Q: An arginine on a target loop lends both its backbone and its side chain to a binder strand. The target is the ATP-dependent chaperone ClpB from Thermaceae, possibly just one domain, and the design is a 64-residue minibinder.

Target: MEHLDSPLYYLGRYEEPILLRNLEGSPALIYTDSQGAQHLQRLTPELADLQTFQAVQWREKEELLKALLLRGIEVYALDFAPGQRLRLHAVRAALAYVQSHKTQNACL

Starting binder: RLSLRELLRLAAESDNYEVWIFKDGDNLKLEIYDLSDGDDGPIATVLVWFEDGEFYARIIYQKQ

Predicted structure:
């Protein structure tokens, strides 16, 4: 879960990440680098009008993950791109990680 | 034969499976490998394409 210690980026509409449908859980596409998200845009010209959004603070990551669960999205694909392994993460596990670190940081 | 859900669950839960992403013309392709199966190629191939604002996936080959 160490990628959650760094900023997260995603392409989307109305601050909602695009999805990979018909895969179990309809994974949201999440990136550890804004250049990765922009690369997906260049590969798929129909995405040219989408915006790159970010979640930097623990609160913003918590809000993103909760919003995914509210939409019924239970999985995200990390750094989805050609030449890489498919990396899937459970949204609920990621949310638990973020919430535990948010609480620890509040005590510091 | 396994569903796409079952294949990806196996790959997520077992180090014996890997899923790789490739470019396939204007689309993308997932190849699922059983690492215990040696050099026998992927056990399944999944087409990934963009349509109506989202990416979609479908199995296009699965080994018997």
């Amino acid at each position: 879960m160490e990628h959650l210690d760094s900023p997260l980026y995603y392409l989307g509409r109305y601050e909602e990440p695009i999805l990979l449908r018909n895969l179990e859980g309809s994974p949201a596409l999440i990136y550890t680098d804004s250049q990765g998200a922009q690369h997906l845009q260049r590969l798929t010209p129909e995405l040219a009008d989408l915006q790159t959004f970010q979640a930097v603070q623990w609160r913003e990551k918590e809000e993103l993950l909760k919003a995914l669960l509210l939409r019924g999205i239970e999985v995200y694909a990390l750094d989805f791109a050609p030449g890489q392994r498919l990396r899937l993460h459970a949204v609920r596990a990621a949310l638990a990680y973020v919430q535990s670190h948010k609480t620890q940081n509040a005590c510091l | 034969r396994l569903s796409l859900r079952e294949l990806l669950r196996l790959a997520a839960e077992s180090d014996n499976y890997e899923v790789w992403i490739f470019k396939d013309g204007d689309n993308l392709k997932l190849e699922i490998y059983d690492l215990s199966d040696g050099d026998d190629g992927p056990i399944a191939t999944v087409l990934v394409w963009f349509e109506d604002g989202e990416f979609y996936a479908r199995i296009i080959y699965q080994k018997q």

How do they meet?

A: That arginine is target Arg21, whose loop pairs with binder strand 4. Binder strand 1 runs along target Phe80 to Leu86, and helix 1 touches target Leu23 and Glu24. All structures and binding effects here are computed, with nothing measured. Each candidate mutates the parent, meaning the best binder so far.

Q: Should I expect Trp20 to Tyr with Glu54 to Phe to boost binding?

A: No, expect a steep decline. On strand 1, Tyr20 keeps target Arg85 but misses Gly83 and Gln84. On strand 4, Phe54 gives up a salt bridge to target Arg13 and a hydrogen bond to the Leu19 backbone. Either mutation could be responsible.

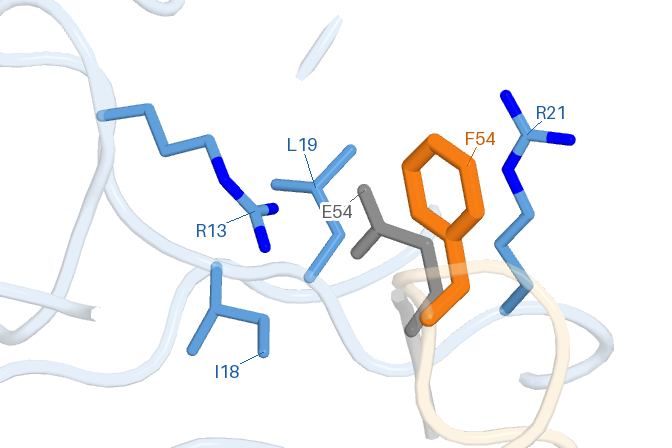
Glu54 to Phe, with the old side chain gray, the new one orange, and target Arg13, Leu19 and Arg21 blue. These views use one predicted model apiece and draw its polar contacts as dashes; the text follows the consensus of the predictions, so the two can differ.

Q: How does Trp20 to Tyr with Phe50 to Glu alter recognition?

A: Predicted recognition worsens greatly. Tyr20 sheds the same contacts. On strand 3, Phe50 lies against target Thr44, Glu46 and Leu47; glutamate loses Leu47 and probably repels Glu46.

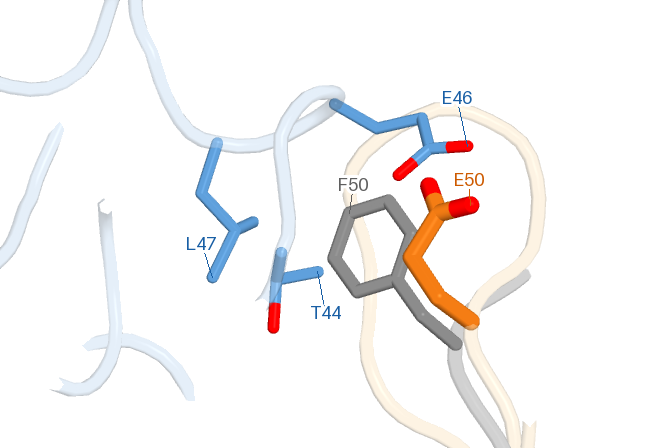
Phe50 to Glu, with target Thr44, Glu46 and Leu47.

Q: Would Asn16 to Asp, Lys23 to Arg and Gly41 to Leu compromise the hold?

A: Yes, a weaker hold is predicted. Arg23 on strand 1 keeps target Pro82 but loses Leu43. The other two sit in loops without lasting target contact, so their part is unclear.

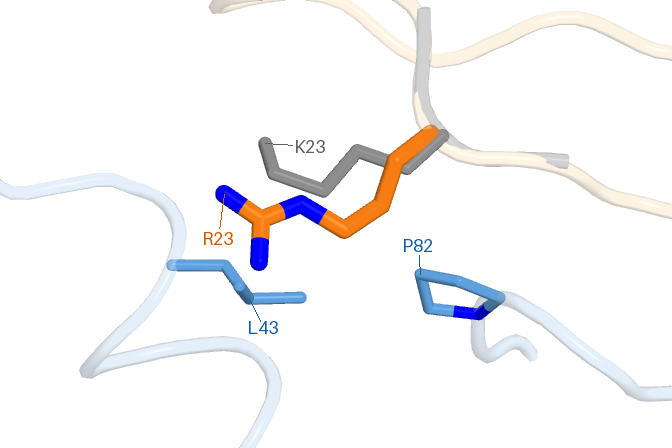
Lys23 to Arg, with target Leu43 and Pro82.

Q: What's the binding outcome of Leu8 to Asn with Tyr56 to Ala?

A: No meaningful shift is predicted, and the parent stays. In helix 1, Asn8 trades target Leu23 for Leu88 and a hydrogen bond to the Glu24 backbone. Ala56 on strand 4 still touches target Arg21, suggesting the ring is dispensable.

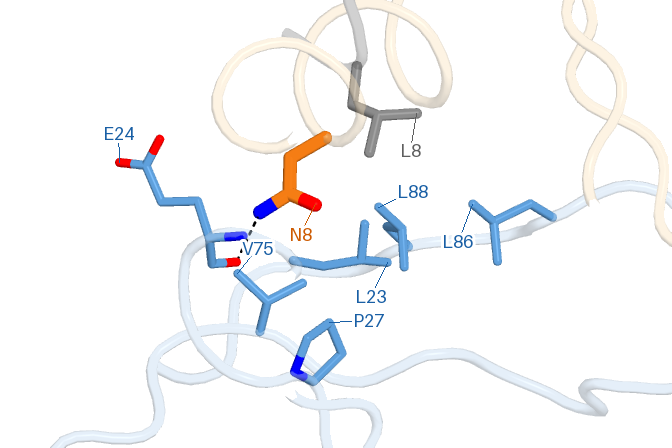
Leu8 to Asn, with target Leu23, Glu24 and Leu88.

Q: Does Glu54 to Met with Phe55 to Trp improve or worsen binding?

A: It greatly worsens predicted binding, and no reliable bound arrangement emerges, so the new contacts are unknown. The parent's Phe55 fills a largely hydrophobic pocket of target Ile18, Leu20, Leu29, Leu40, Thr44 and Leu47. Tryptophan may be too bulky there, and methionine cannot form a salt bridge.

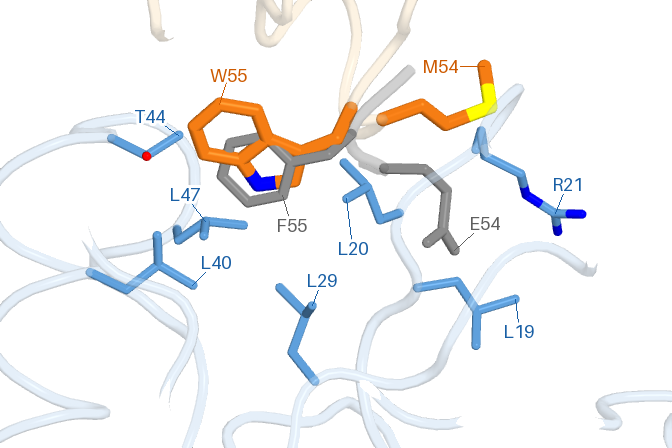
Phe55 to Trp and Glu54 to Met, with target Leu20, Arg21, Leu40 and Thr44.

Q: Does the candidate with Ile21 to Asn, Glu54 to Ala and Phe55 to Tyr lose or gain affinity?

A: It loses predicted affinity. Asn21 on strand 1 adds a hydrogen bond to the target Ala81 backbone but leaves Leu86. Tyr55 hydrogen-bonds to target Thr44 but leaves Leu47, and Ala54 drops the salt bridge. The new bonds apparently fail to cover the losses.

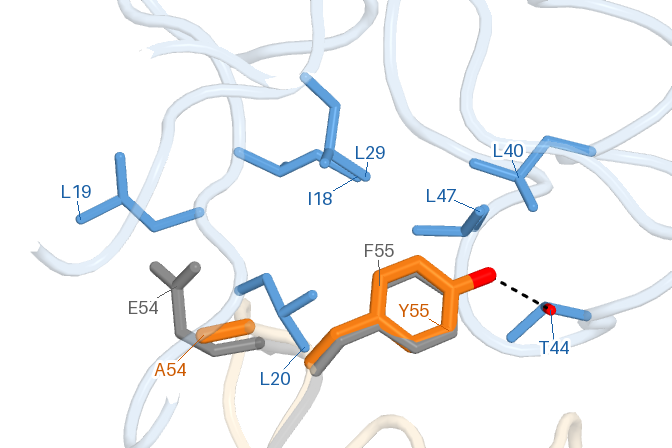
Phe55 to Tyr and Glu54 to Ala, with target Leu19, Thr44 and Leu47.

Q: Should I expect a boost from Leu8 to Phe, Asp15 to Pro and Lys23 to Glu?

A: No, expect a decline. Phe8 meets target Pro27 instead of Leu23, and nearby helix contacts rearrange. Glu23 loses target Leu43, a possible cost, while loop position 15 has no stable contact before or after.

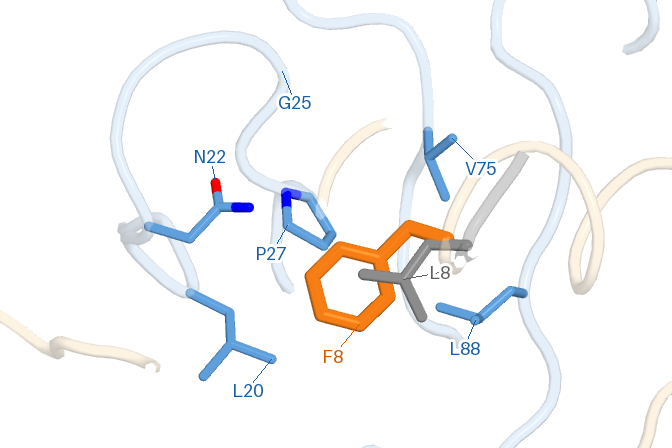
Leu8 to Phe, with the old binder overlaid on the new pose, near target Asn22, Pro27 and Leu88.

Q: How do Lys23 to Glu, Leu28 to Phe and Glu54 to Asp alter recognition?

A: Predicted recognition improves, and this candidate becomes the parent. Glu23 again loses target Leu43, but the larger Phe28 on strand 2 reaches target Leu43 and Leu40 while keeping Phe80 and Pro82. Asp54 forms salt bridges with both target Arg13 and Arg21. Fuller packing and the added charge pairing may each help.

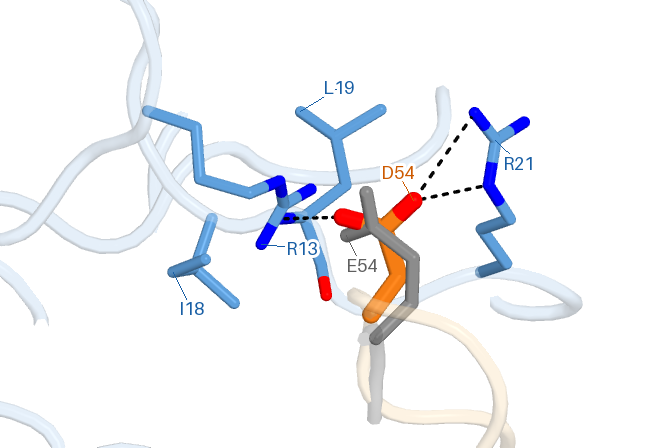
Glu54 to Asp, with target Arg13, Leu19 and Arg21.

Q: Would Arg5 to Glu, Phe22 to Ile and Asp54 to Leu compromise the hold?

A: Yes, severely, by prediction. Leu54 forfeits both salt bridges and the hydrogen bond to target Leu19, while Glu5 in helix 1 brings negative charge near target Glu24. Position 22 only grazes target Pro82 either way.

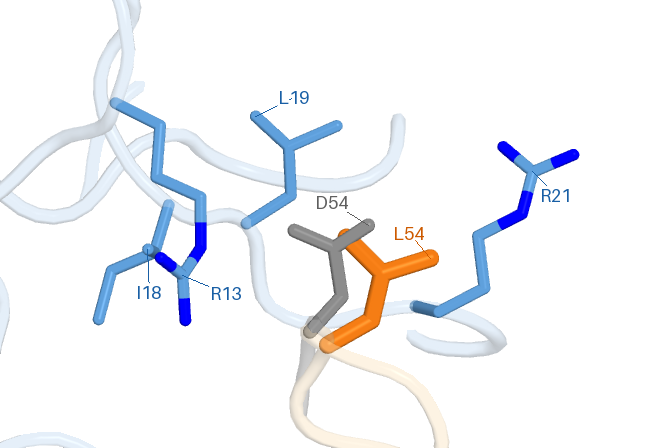
Asp54 to Leu, with target Arg13, Leu19 and Arg21.

Q: What's the outcome of Tyr17 to Asp, Phe28 to Tyr and Ala57 to Trp?

A: A large reduction in predicted binding. Tyr28 hydrogen-bonds to target Thr44 but loses Leu40 and Leu43, so a hydroxyl may suit this greasy patch poorly. Trp57 on strand 4 rests on target Leu20 and Asn22, losing Leu23 and a backbone hydrogen bond to Asn22. Asp17 loses a faint touch on target Arg85.

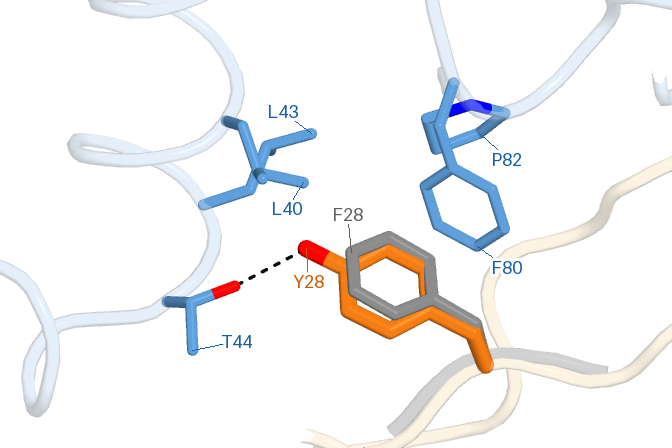
Phe28 to Tyr, with target Leu40, Leu43, Thr44 and Phe80.

Q: Do Val19 to Arg, Phe22 to Trp and Glu23 to Tyr improve or worsen binding?

A: They worsen predicted binding, though these strand 1 contacts hardly explain it. Arg19 keeps target Leu86, Trp22 still skims target Pro82, and Tyr23 even gains target Leu43. Elsewhere, binder Ala57 loses its hydrogen bond to target Asn22.

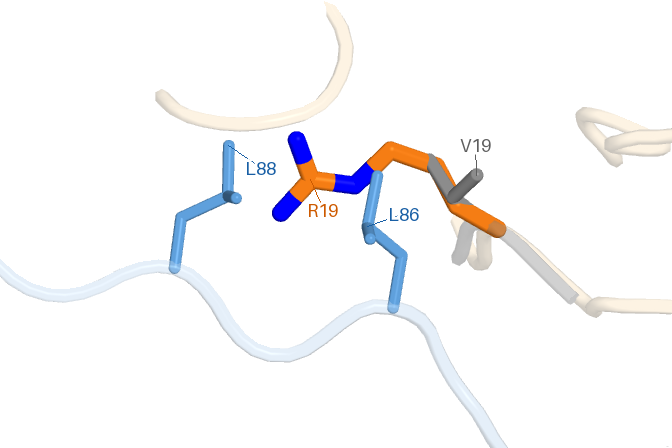
Val19 to Arg, with target Leu86 and Leu88.

Q: With Glu18 to Gln, Leu30 to Phe and Phe55 to Trp, is affinity lost or gained against the parent?

A: Much predicted affinity is lost. Gln18 on strand 1 gives up the salt bridge to target Arg85. Trp55 loses target Ile18, Leu29 and Leu47, again suggesting a poor fit. Phe30 on strand 2 adds target Leu86 without rescuing the candidate.

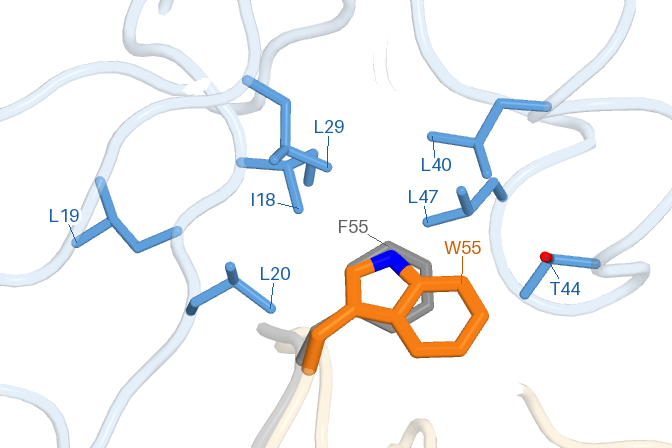
Phe55 to Trp, with target Ile18, Leu20, Leu29 and Leu47.

Q: Should I expect Leu8 to Phe with Ile21 to Val to boost binding?

A: Yes, a boost is predicted, and both mutations join the parent. Phe8 exchanges target Leu23 for Pro27 and Leu88, and binder Ser3 gains a hydrogen bond to target Glu24. The smaller Val21 loses target Arg85 but keeps its other packing and backbone bonds. Phe8 also appears in an earlier, losing candidate, so its value may depend on its companions.

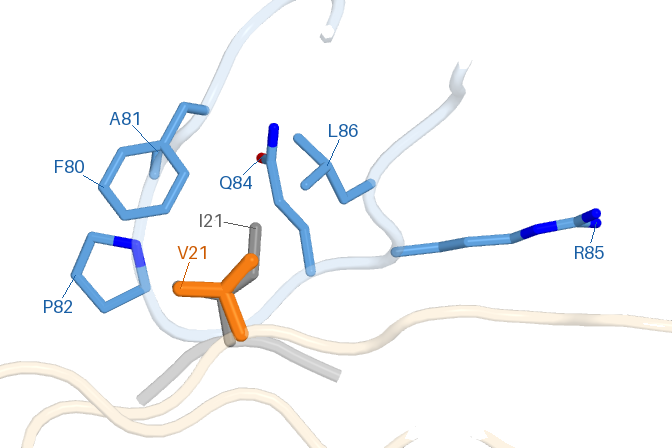
Ile21 to Val, with target Phe80, Pro82, Arg85 and Leu86.

Q: How do Leu47 to Glu, Phe50 to Lys and Tyr56 to Arg alter recognition?

A: Predicted recognition is about unchanged, so the parent stays. Binder position 47 has no lasting contact, Lys50 loses target Leu47, and Arg56 still touches target Arg21. Binder Asp54 loses its bridge to target Arg13, suggesting that this particular pairing is not essential.

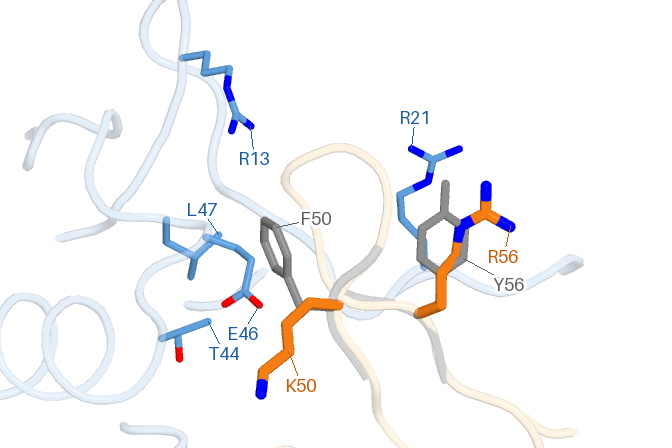
Phe50 to Lys and Tyr56 to Arg, with target Arg21, Glu46 and Leu47.

Q: Would Gly41 to Ile with Phe50 to Lys compromise the hold?

A: Unlikely; the predicted hold stays about the same, and neither is kept. Ile41 makes no stable contact. Lys50 loses target Leu47 but retains Thr44 and Glu46, where a positive charge is plausibly easier to accept than the earlier glutamate.

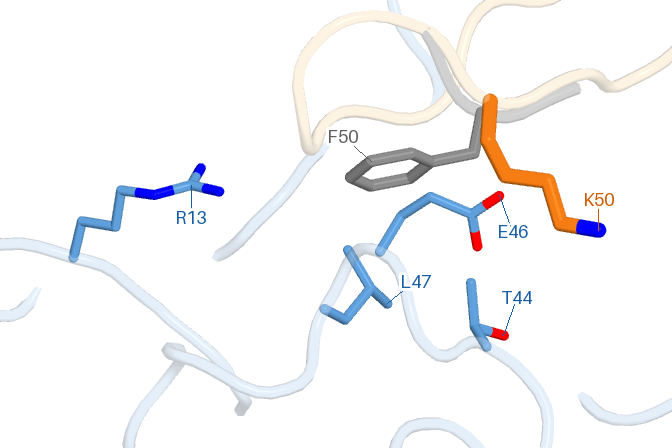
Phe50 to Lys, with target Thr44, Glu46 and Leu47.

Q: What's the outcome of Val19 to Pro with Glu23 to Lys?

A: A reduction in predicted binding. Pro19 keeps a backbone bond to target Leu86 but loses Leu88, and proline may strain the strand. Lys23 swaps target Pro82 for Leu43.

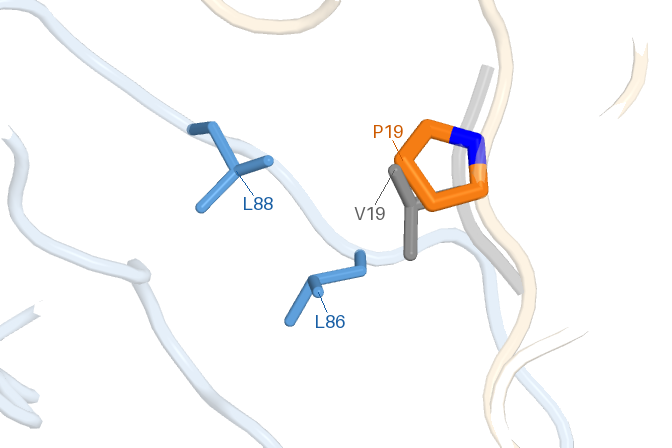
Val19 to Pro, with target Leu86 and Leu88.

Q: Do Leu2 to Pro, Phe50 to Lys and Ala57 to Leu improve or worsen binding?

A: They worsen predicted binding. Lys50 again loses target Leu47, which other candidates tolerate, and loop position 2 has no stable contact. Leu57 presses against target Leu20, Arg21 and Asn22 while binder Phe55 loses target Ile18, so bulk at 57 may disturb the pocket.

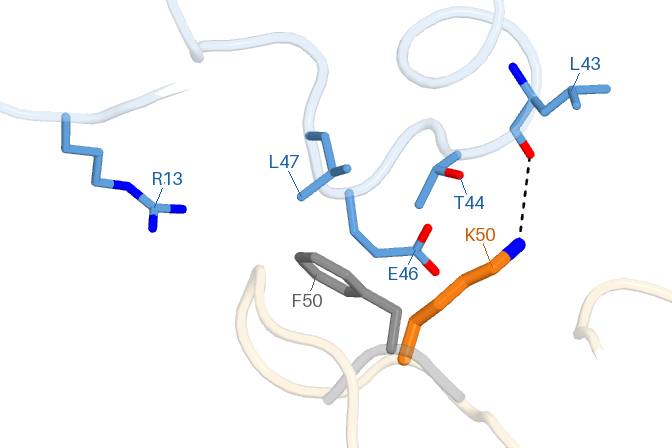
Phe50 to Lys, with target Leu43, Thr44, Glu46 and Leu47.

Q: Which design is best overall?

A: The one carrying Leu8 to Phe, Ile21 to Val, Lys23 to Glu, Leu28 to Phe and Glu54 to Asp. It is predicted to bind far better than the start, with a confidently modelled interface.

Final binder: RLSLRELFRLAAESDNYEVWVFEDGDNFKLEIYDLSDGDDGPIATVLVWFEDGDFYARIIYQKQ

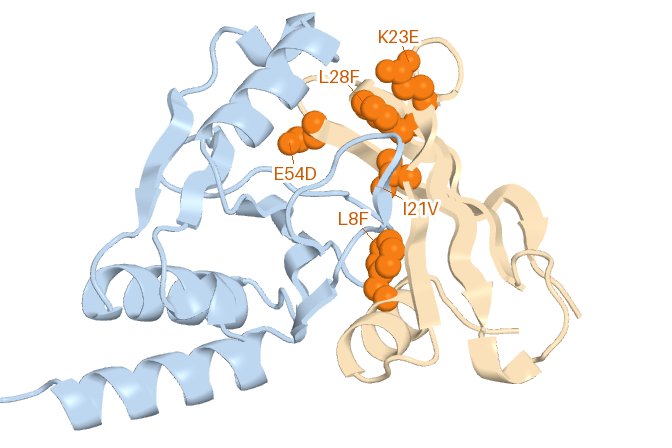
The final complex, with the target pale blue, the binder pale orange, and side chains that differ from the start as orange spheres.

Q: What does this target want from a binder?

A: The predictions favor backbone pairing on two fronts: binder Val19 and Val21 with target Gly83, Gln84 and Leu86, and binder Phe55 and Ala57 with target Arg21.

Because the mutations come in groups, side-chain preferences are inferences. The favored binder has phenylalanine at 55 in the leucine-rich pocket and at 28 against target Leu43, Phe80 and Pro82. It has acids facing arginines, with Asp54 at target Arg13 and Arg21, and Glu18 at target Arg85. It also keeps Trp20, combines Phe8 with Val21, and stays small at 57. Binder position 56 looks permissive, and 50 appears to accept lysine.

The predictions argue against uncharged residues at 54, tyrosine or tryptophan at 55, tyrosine at 20 or 28, bulk at 57, proline or arginine at 19, and acids facing target Glu24 or Glu46.